# Fitting a nanobody to the helical face of a phage tail assembly protein

A helical surface that mixes oily side chains with charged ones poses two problems at once. A binder must cover the nonpolar patches closely, yet give any polar group it buries a partner in place of water. Here the target was a phage tail assembly protein from Marinobacter sp., and the binder was a nanobody.

Target sequence: MTEDKKLILSTQKSIHKPIEIEIDGKTYQNRPLSRTTFDEVKKYEKDALKGDIEALYNQVQVLFGVPIEVLNKIDVRDINTLITYTMEQIFKSSAKTEKEKAEKNGSKPGQPSSA

Starting nanobody: QVQLQESGGGLVQPGGSLRLSCAASGSIPSNTILGWYRQAPGKQRELVAAILGGSWTKYADSVKGRFTISRDNAKNTVYLQMNSLKPEDTAVYYCTARNLSTNVSYWGQGTQVTVSS

Modelled complex:
Amino acid sequence: MTEDKKLILSTQKSIHKPIEIEIDGKTYQNRPLSRTTFDEVKKYEKDALKGDIEALYNQVQVLFGVPIEVLNKIDVRDINTLITYTMEQIFKSSAKTEKEKAEKNGSKPGQPSSA
Amino acid sequence: QVQLQESGGGLVQPGGSLRLSCAASGSIPSNTILGWYRQAPGKQRELVAAILGGSWTKYADSVKGRFTISRDNAKNTVYLQMNSLKPEDTAVYYCTARNLSTNVSYWGQGTQVTVSS
Repeated sequence: MTEDKKLILSTQKSIHKPIEIEIDGKTYQNRPLSRTTFDEVKKYEKDALKGDIEALYNQVQVLFGVPIEVLNKIDVRDINTLITYTMEQIFKSSAKTEKEKAEKNGSKPGQPSSA
Repeated sequence: QVQLQESGGGLVQPGGSLRLSCAASGSIPSNTILGWYRQAPGKQRELVAAILGGSWTKYADSVKGRFTISRDNAKNTVYLQMNSLKPEDTAVYYCTARNLSTNVSYWGQGTQVTVSS
């Protein structure tokens, strides 16, 4: 047992906590935030930029696996809220707390700490 | 390697508008957050706006309803439309790109925006 701690990864699930949404009592989790996932999201980008609601629904389905027939019944403003929430969670999970970084980095111009 | 170049900064009166542009050189993978940060003198750098997947956006509370981030994929360019500018928007604005797979961030050199009477 010379190396009994190995990293186990999956193409289907991240080792990080998922972003969760609940719709009508059912929980959906994001796919890995990978290049492959966002290449699929990008297929709908042109139409989404033009305000095509179905393109936004397809992006949500790609990321969370919510069936289109479910998304079709959701208030469009709530879909926008879902997108905003997802962006907030992505920033939260990848940024690490600025508090911890500030406490470790003592002397930086424009920071609350000093040399 | 990605190189980012900002343009469109300048001096503007309160209530005015500016449009910042950021041209990217090199390949930008689709799972890359493009965005704008700003730093005023004596203050910490703060997020202004970010875009992912071309249409998924995040804004700082202080700029919601006044600023709009957008992207032109054909030109490999991200924009920040700044309306109803206030003196507190005065800062150096930096274009950023952060890939979610590598967590590598690229920054432009910054462009000065000054809002003053």

All structures and binding effects described here were computed, and none was observed experimentally. Residues are numbered sequentially along each chain, without an antibody numbering scheme.

Each design was made from the best one so far, called the reference, and compared with it. Replacements always refer to the nanobody, whose binding loops are CDR1, CDR2 and CDR3. The starting sequence served as the first reference.

## 1. K58Y

K58, in CDR2, lay against the target's M87, E88 and F91. Set against the reference, the K58Y variant was indistinguishable in predicted binding, and it was not kept. Tyrosine still touched target M87 and E88 but no longer F91. In this setting, the ring apparently offered no more than lysine's long carbon chain.

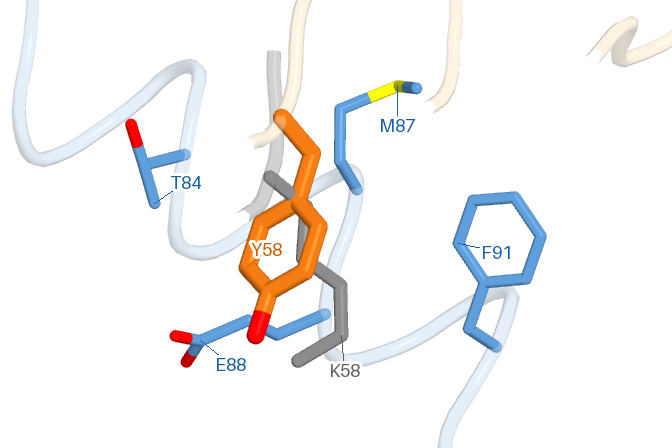
K58Y beside target M87, E88 and F91, with the old side chain gray, the new one orange and target residues blue, as in all close-ups. Each close-up shows one of several predicted models, with close polar atoms joined by dashes; the text goes by what most predictions agree on, which may be fewer bonds.

## 2. I33M+W56Q

I33, in CDR1, touched target F91. W56, in CDR2, hydrogen-bonded to target Q59 and rested against it and V60, L63, I83, T86 and M87. With I33M+W56Q, predicted binding deteriorated sharply, and no reliable complex emerged. Glutamine can form hydrogen bonds but cannot cover a broad nonpolar patch as tryptophan does. That was a plausible cause, although the methionine may also have contributed.

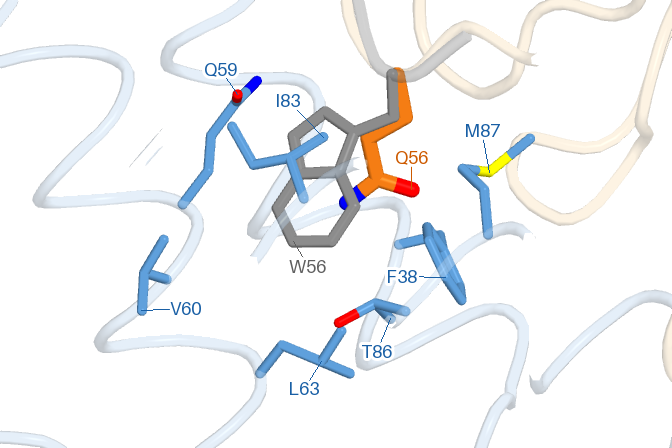
W56Q overlaid on the reference pose, among target Q59, V60, L63, I83, T86 and M87.

## 3. R98F

R98, in CDR3, only grazed target F91 and S94. For R98F, the prediction was improved binding, and this design became the reference. The phenylalanine settled against target S94, T97 and E98. Nearby, binder N103 gained contacts with target T97 and K101, and binder S105 hydrogen-bonded to target E98. A flat, rigid ring probably fitted this stretch of helix better than flexible arginine, helping the rest of the loop to engage.

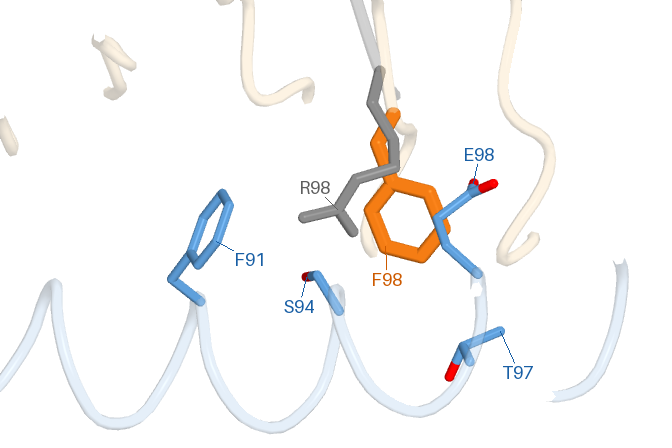
R98F with target F91, S94, T97 and E98.

## 4. S55E

S55, in CDR2, touched target L49 in the reference. The computed verdict on S55E was a severely impaired binder, which could not be placed on the target with confidence. Glutamate would have brought a longer, negatively charged side chain near the target's nonpolar L49 and acidic E45. Both loss of hydration and charge repulsion may have counted against it.

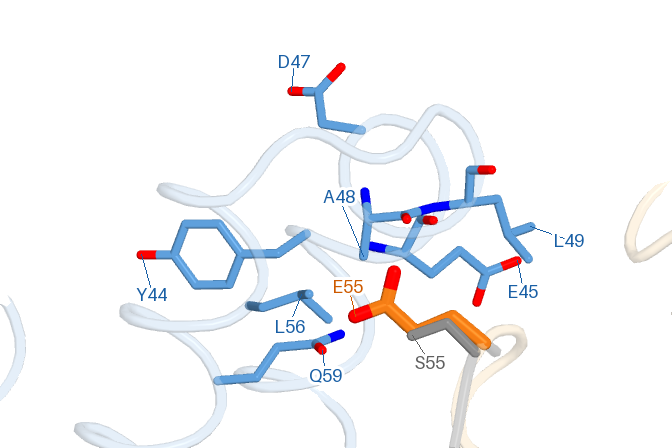
S55E overlaid on the reference pose, near target E45, A48, L49 and Q59.

## 5. L52P

L52, in CDR2, nestled against target F38, M87 and I90. The L52P variant showed a large loss in predicted affinity and gave no dependable binding geometry. Proline is nonpolar too, but it has less reach, lacks a backbone NH and restricts the chain's angles. It probably both uncovered the hydrophobic patch and distorted the loop.

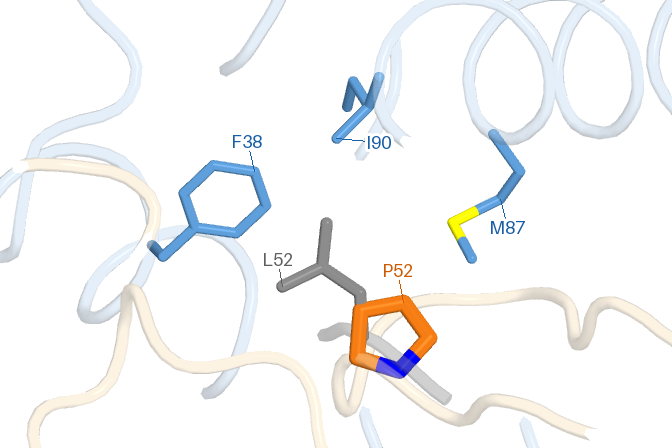
L52P overlaid on the reference pose, with target F38, M87 and I90.

## 6. S30Q

S30, in CDR1, hydrogen-bonded to the backbone of target R35 and D39, made a further hydrogen bond to D39, and sat against F38 and D39. Carrying S30Q, the nanobody was predicted to fall far short of the reference, and its placement became uncertain. A residue this close to the target backbone has little room, so glutamine was probably too long to reproduce serine's bonds.

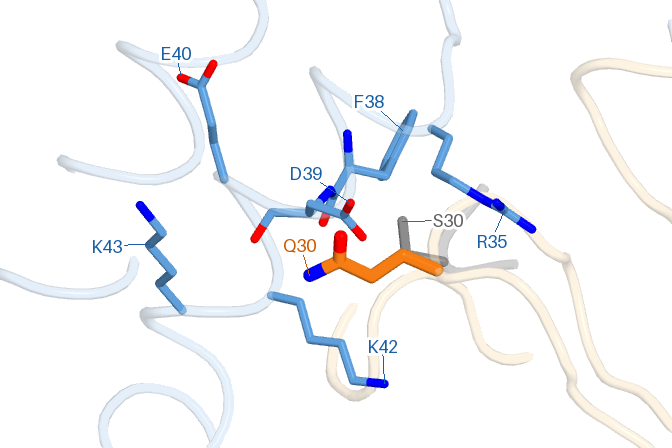
S30Q overlaid on the reference pose, beside target R35, F38 and D39.

## 7. S101A+S105D

Both serines belonged to CDR3. S101 brushed target L33, S34 and R35, while S105 hydrogen-bonded to target E98. The S101A+S105D variant proved far inferior in modelled binding, with no trustworthy complex. Aspartate would have replaced a hydrogen-bond donor with a negative charge facing a glutamate. That made S105D the likelier culprit, but neither replacement was tested alone.

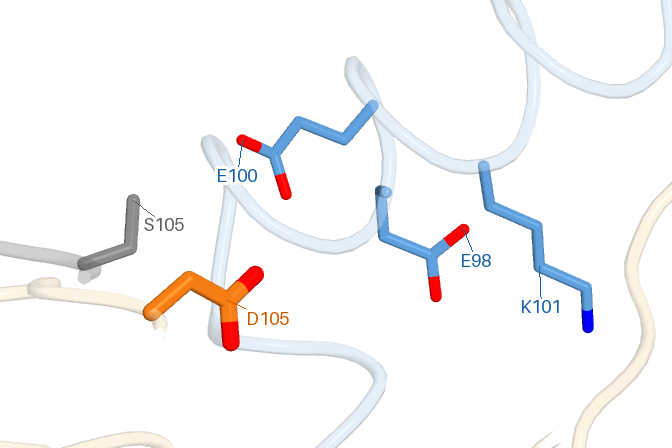
S105D with target E98, E100 and K101.

## 8. I33L+G53L

I33, in CDR1, now only skimmed target I90 and S94. G53, in CDR2, had marginal contact with target F38, V41, E45 and Q59. With I33L+G53L, predicted binding improved, and both replacements entered the reference.

Binder L33 met target M87 and F91, while binder L53 lay against target F38, V41 and K42. The backbone of binder G54 gained a hydrogen bond to target E45, binder L100 reached target F38, and binder S105 bonded to target K101. Some packing by binder S30, A50 and W56 was lost. Filling the space beside glycine plausibly helped, but the two leucines' contributions could not be separated.

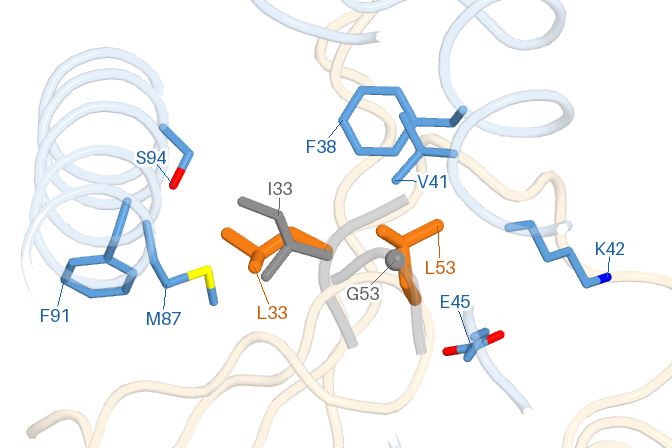
G53L and I33L with target F38, V41, K42, M87 and F91.

## 9. S55N

By this point, binder S55 made only faint contact with target E45, A48, L49 and Q59. For S55N, the calculation called for stronger binding, and the replacement was carried forward. Asparagine touched target L49 and hydrogen-bonded to Q59, although binder G54 lost its bond to target E45. The neutral amide seemed to offer more reach than serine without the charge and extra length of the glutamate tried earlier.

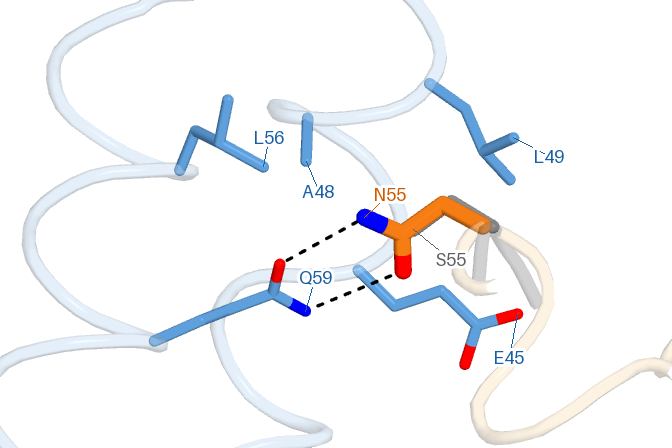
S55N among target E45, A48, L49, L56 and Q59.

## 10. F98L

Binder F98 lay along target S94, T97 and E98. The verdict on F98L was a weaker predicted binder, so phenylalanine stayed. Leucine retained only the contact with target S94. Binder N103 also slipped off target T97, and binder S105 lost its bond to target K101. Hydrophobicity alone seemed insufficient here: the ring's length and flat face probably mattered.

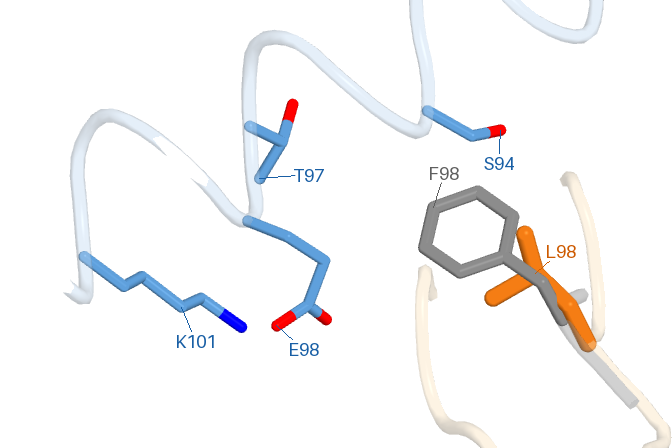
F98L with target S94, T97, E98 and K101.

## 11. F98W+S101K

In CDR3, F98 covered target S94, T97 and E98, and S101 now hydrogen-bonded to the backbone of target L33. The F98W+S101K variant suffered a steep loss in computed affinity, and no convincing pose was found. Tryptophan may have been too bulky for the helix surface, or lysine may have fitted poorly beside the target loop. The paired replacements left both explanations open.

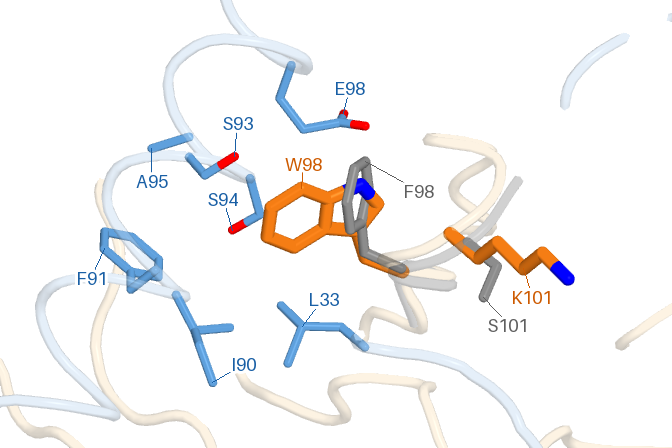
F98W+S101K overlaid on the reference pose, near target L33, F91, S94 and E98.

## 12. K58Y

Binder K58 still touched target M87, E88 and F91, and now also formed a salt bridge with E88. Carrying K58Y, the nanobody outperformed the reference in predicted binding and took its place.

Tyrosine gave up the salt bridge but touched all the same target residues, including F91, which it had missed in design 1. Binder G54 regained its bond to target E45, and binder L100 reached target L33, while binder S101 lost its hydrogen bond. The intervening replacements had probably positioned the ring better. A replacement that looks neutral in one background can be worth retesting in another.

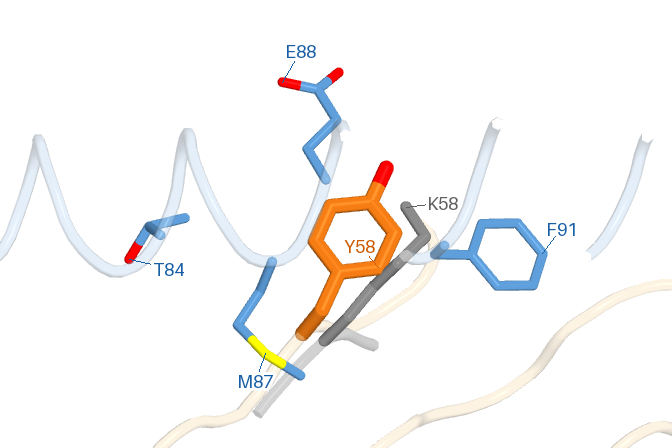
K58Y with target T84, M87, E88 and F91.

## 13. Y106F

Y106, in CDR3, had no persistent contact with the target. Compared with the reference, Y106F was essentially equal in predicted binding and was not adopted. Phenylalanine made no lasting contact either, so the missing hydroxyl had presumably contributed little to the interface.

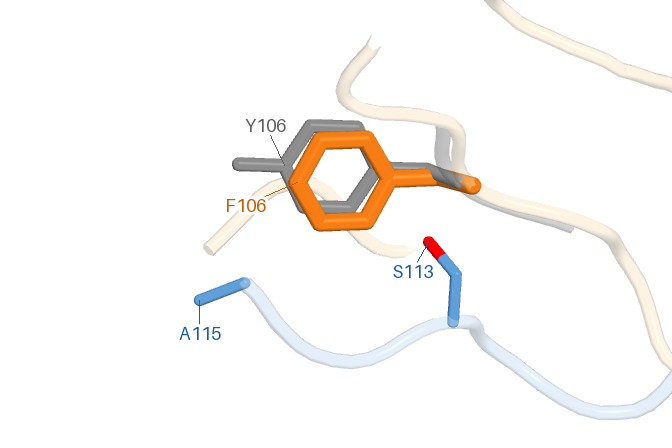
Y106F with target S113 and A115.

## 14. N103D

N103, in CDR3, rested on target T97 and used its backbone to hydrogen-bond to target K101. With N103D, predicted binding deteriorated, and asparagine was retained. Aspartate preserved those contacts, but binder S105 lost its bond to target K101. A nearby lysine thus did not guarantee a benefit from an acid. The new charge may have disturbed the local polar network, though the contacts explained this only partly.

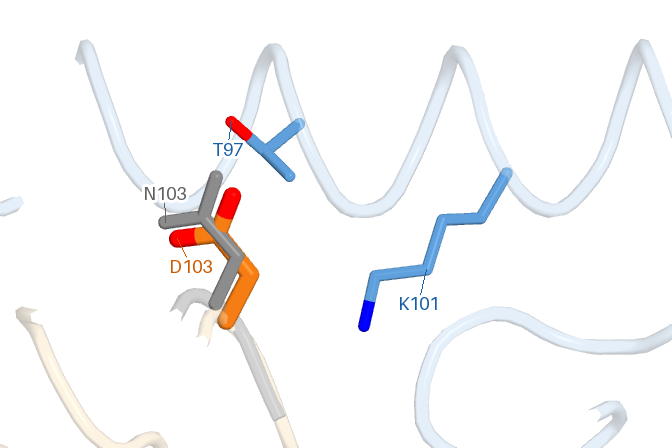
N103D beside target T97 and K101.

## 15. P29D+N103L

P29, in CDR1, leaned on target R35, while N103, in CDR3, engaged target T97 and K101. For P29D+N103L, the prediction was greatly weakened binding. Neither new residue held a stable contact. Binder S30 lost its bonds to the backbone of target R35 and D39 and its contact with F38. It touched target K42 instead, and binder W56 gained contact with target V60. CDR1 appeared to have shifted, but the blame could not be assigned to one replacement.

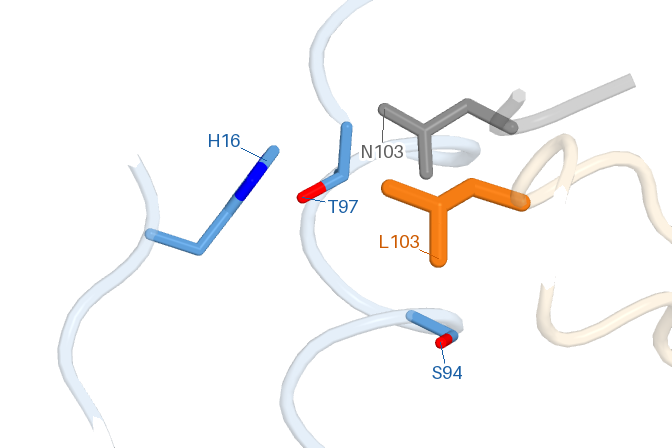
N103L with target H16, S94 and T97.

## 16. S101E

Binder S101 now sat only loosely beside target L33 and S34. The computed verdict on S101E was an equivalent binder, and the reference stood. Glutamate gained contact with target S34, while binder S30 lost some packing against target D39. Serine was therefore not essential in this background, perhaps because the position lay at the interface's edge, where an acid could remain hydrated.

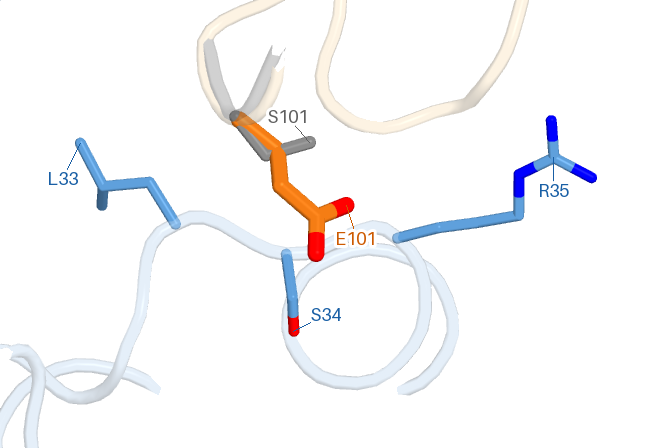
S101E near target L33, S34 and R35.

## 17. G54A

G54, in CDR2, hydrogen-bonded through its backbone to target E45. The G54A variant showed no appreciable change in predicted affinity, so glycine remained. Alanine kept the bond and added packing against target E45 and L49. There was apparently room for a methyl group, but additional contact did not by itself make a better design.

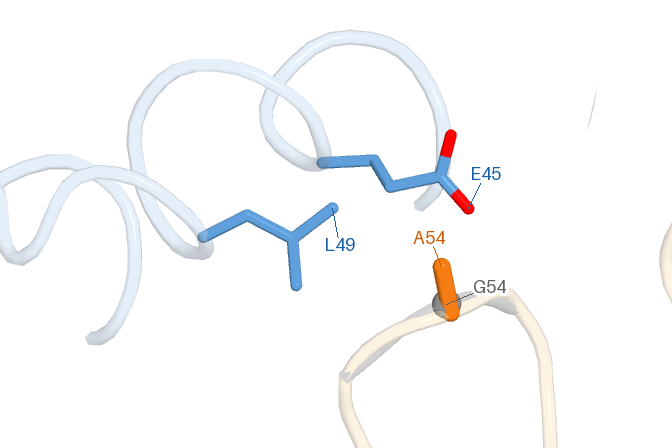
G54A with target E45 and L49.

## 18. P29L

Binder P29 rested against target R35, next to the hydrogen-bonding binder S30. Carrying P29L, the nanobody fell far below the reference in modelled binding. Leucine scarcely reached target R35, and S30 lost its bonds to the backbone of target R35 and D39, along with its packing on D39. A new contact between binder W107 and target E98 did not compensate. The same backbone bonds had vanished in design 15, which suggested that proline's rigidity held S30 in position.

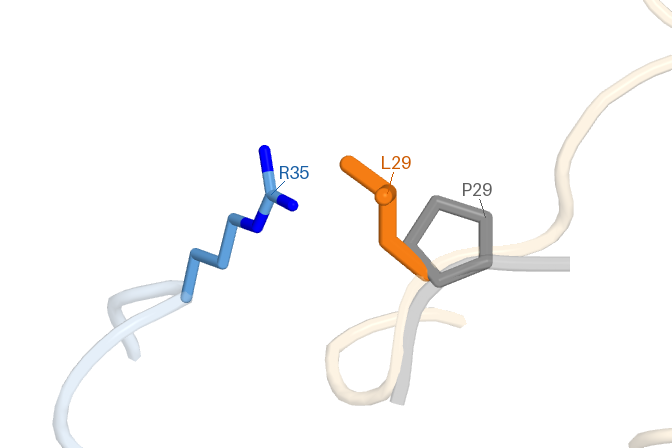
P29L beside target R35.

## What this target wants from a binder

The best design overall was design 12, which carried I33L+G53L+S55N+K58Y+R98F. It was predicted to bind far better than the starting nanobody, and its interface was modelled with confidence.

Final nanobody: QVQLQESGGGLVQPGGSLRLSCAASGSIPSNTLLGWYRQAPGKQRELVAAILLGNWTYYADSVKGRFTISRDNAKNTVYLQMNSLKPEDTAVYYCTAFNLSTNVSYWGQGTQVTVSS

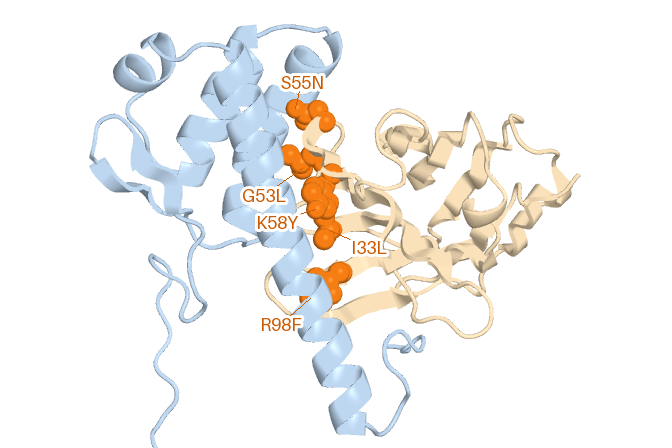
The whole final complex, with the target pale blue, the binder pale orange and side chains that differ from the start shown as orange spheres.

The predictions favored broad nonpolar coverage at the center of the site. Binder L52, L53 and L100 gathered around target F38, and binder W56 spanned target L63, I83, T86 and M87. Binder Y58 and the framework residues Y37 and L47 met target F91, while binder L33 finished against target I90. Along target S94, T97 and E98, the preferred side chain at binder position 98 was phenylalanine, ahead of arginine or leucine.

Around that center, the predictions favored compact, neutral polar residues. Binder S30, apparently braced by P29, bonded to the backbone of target R35 and D39. Binder N55 bonded to target Q59, and binder N103 and S105 engaged the region around target E98 and K101. Binder positions 54, 101 and 106 each tolerated the single replacement tested alone there, without a predicted gain.

The predictions argued against replacing binder P29, lengthening S30, putting proline at position 52, or introducing the acids S55E and N103D. W56Q and S105D also looked chemically unfavorable, although each was tested only alongside another replacement. Overall, the modelled site favored hydrophobic side chains shaped to its helices, bordered by well-placed hydrogen bonds.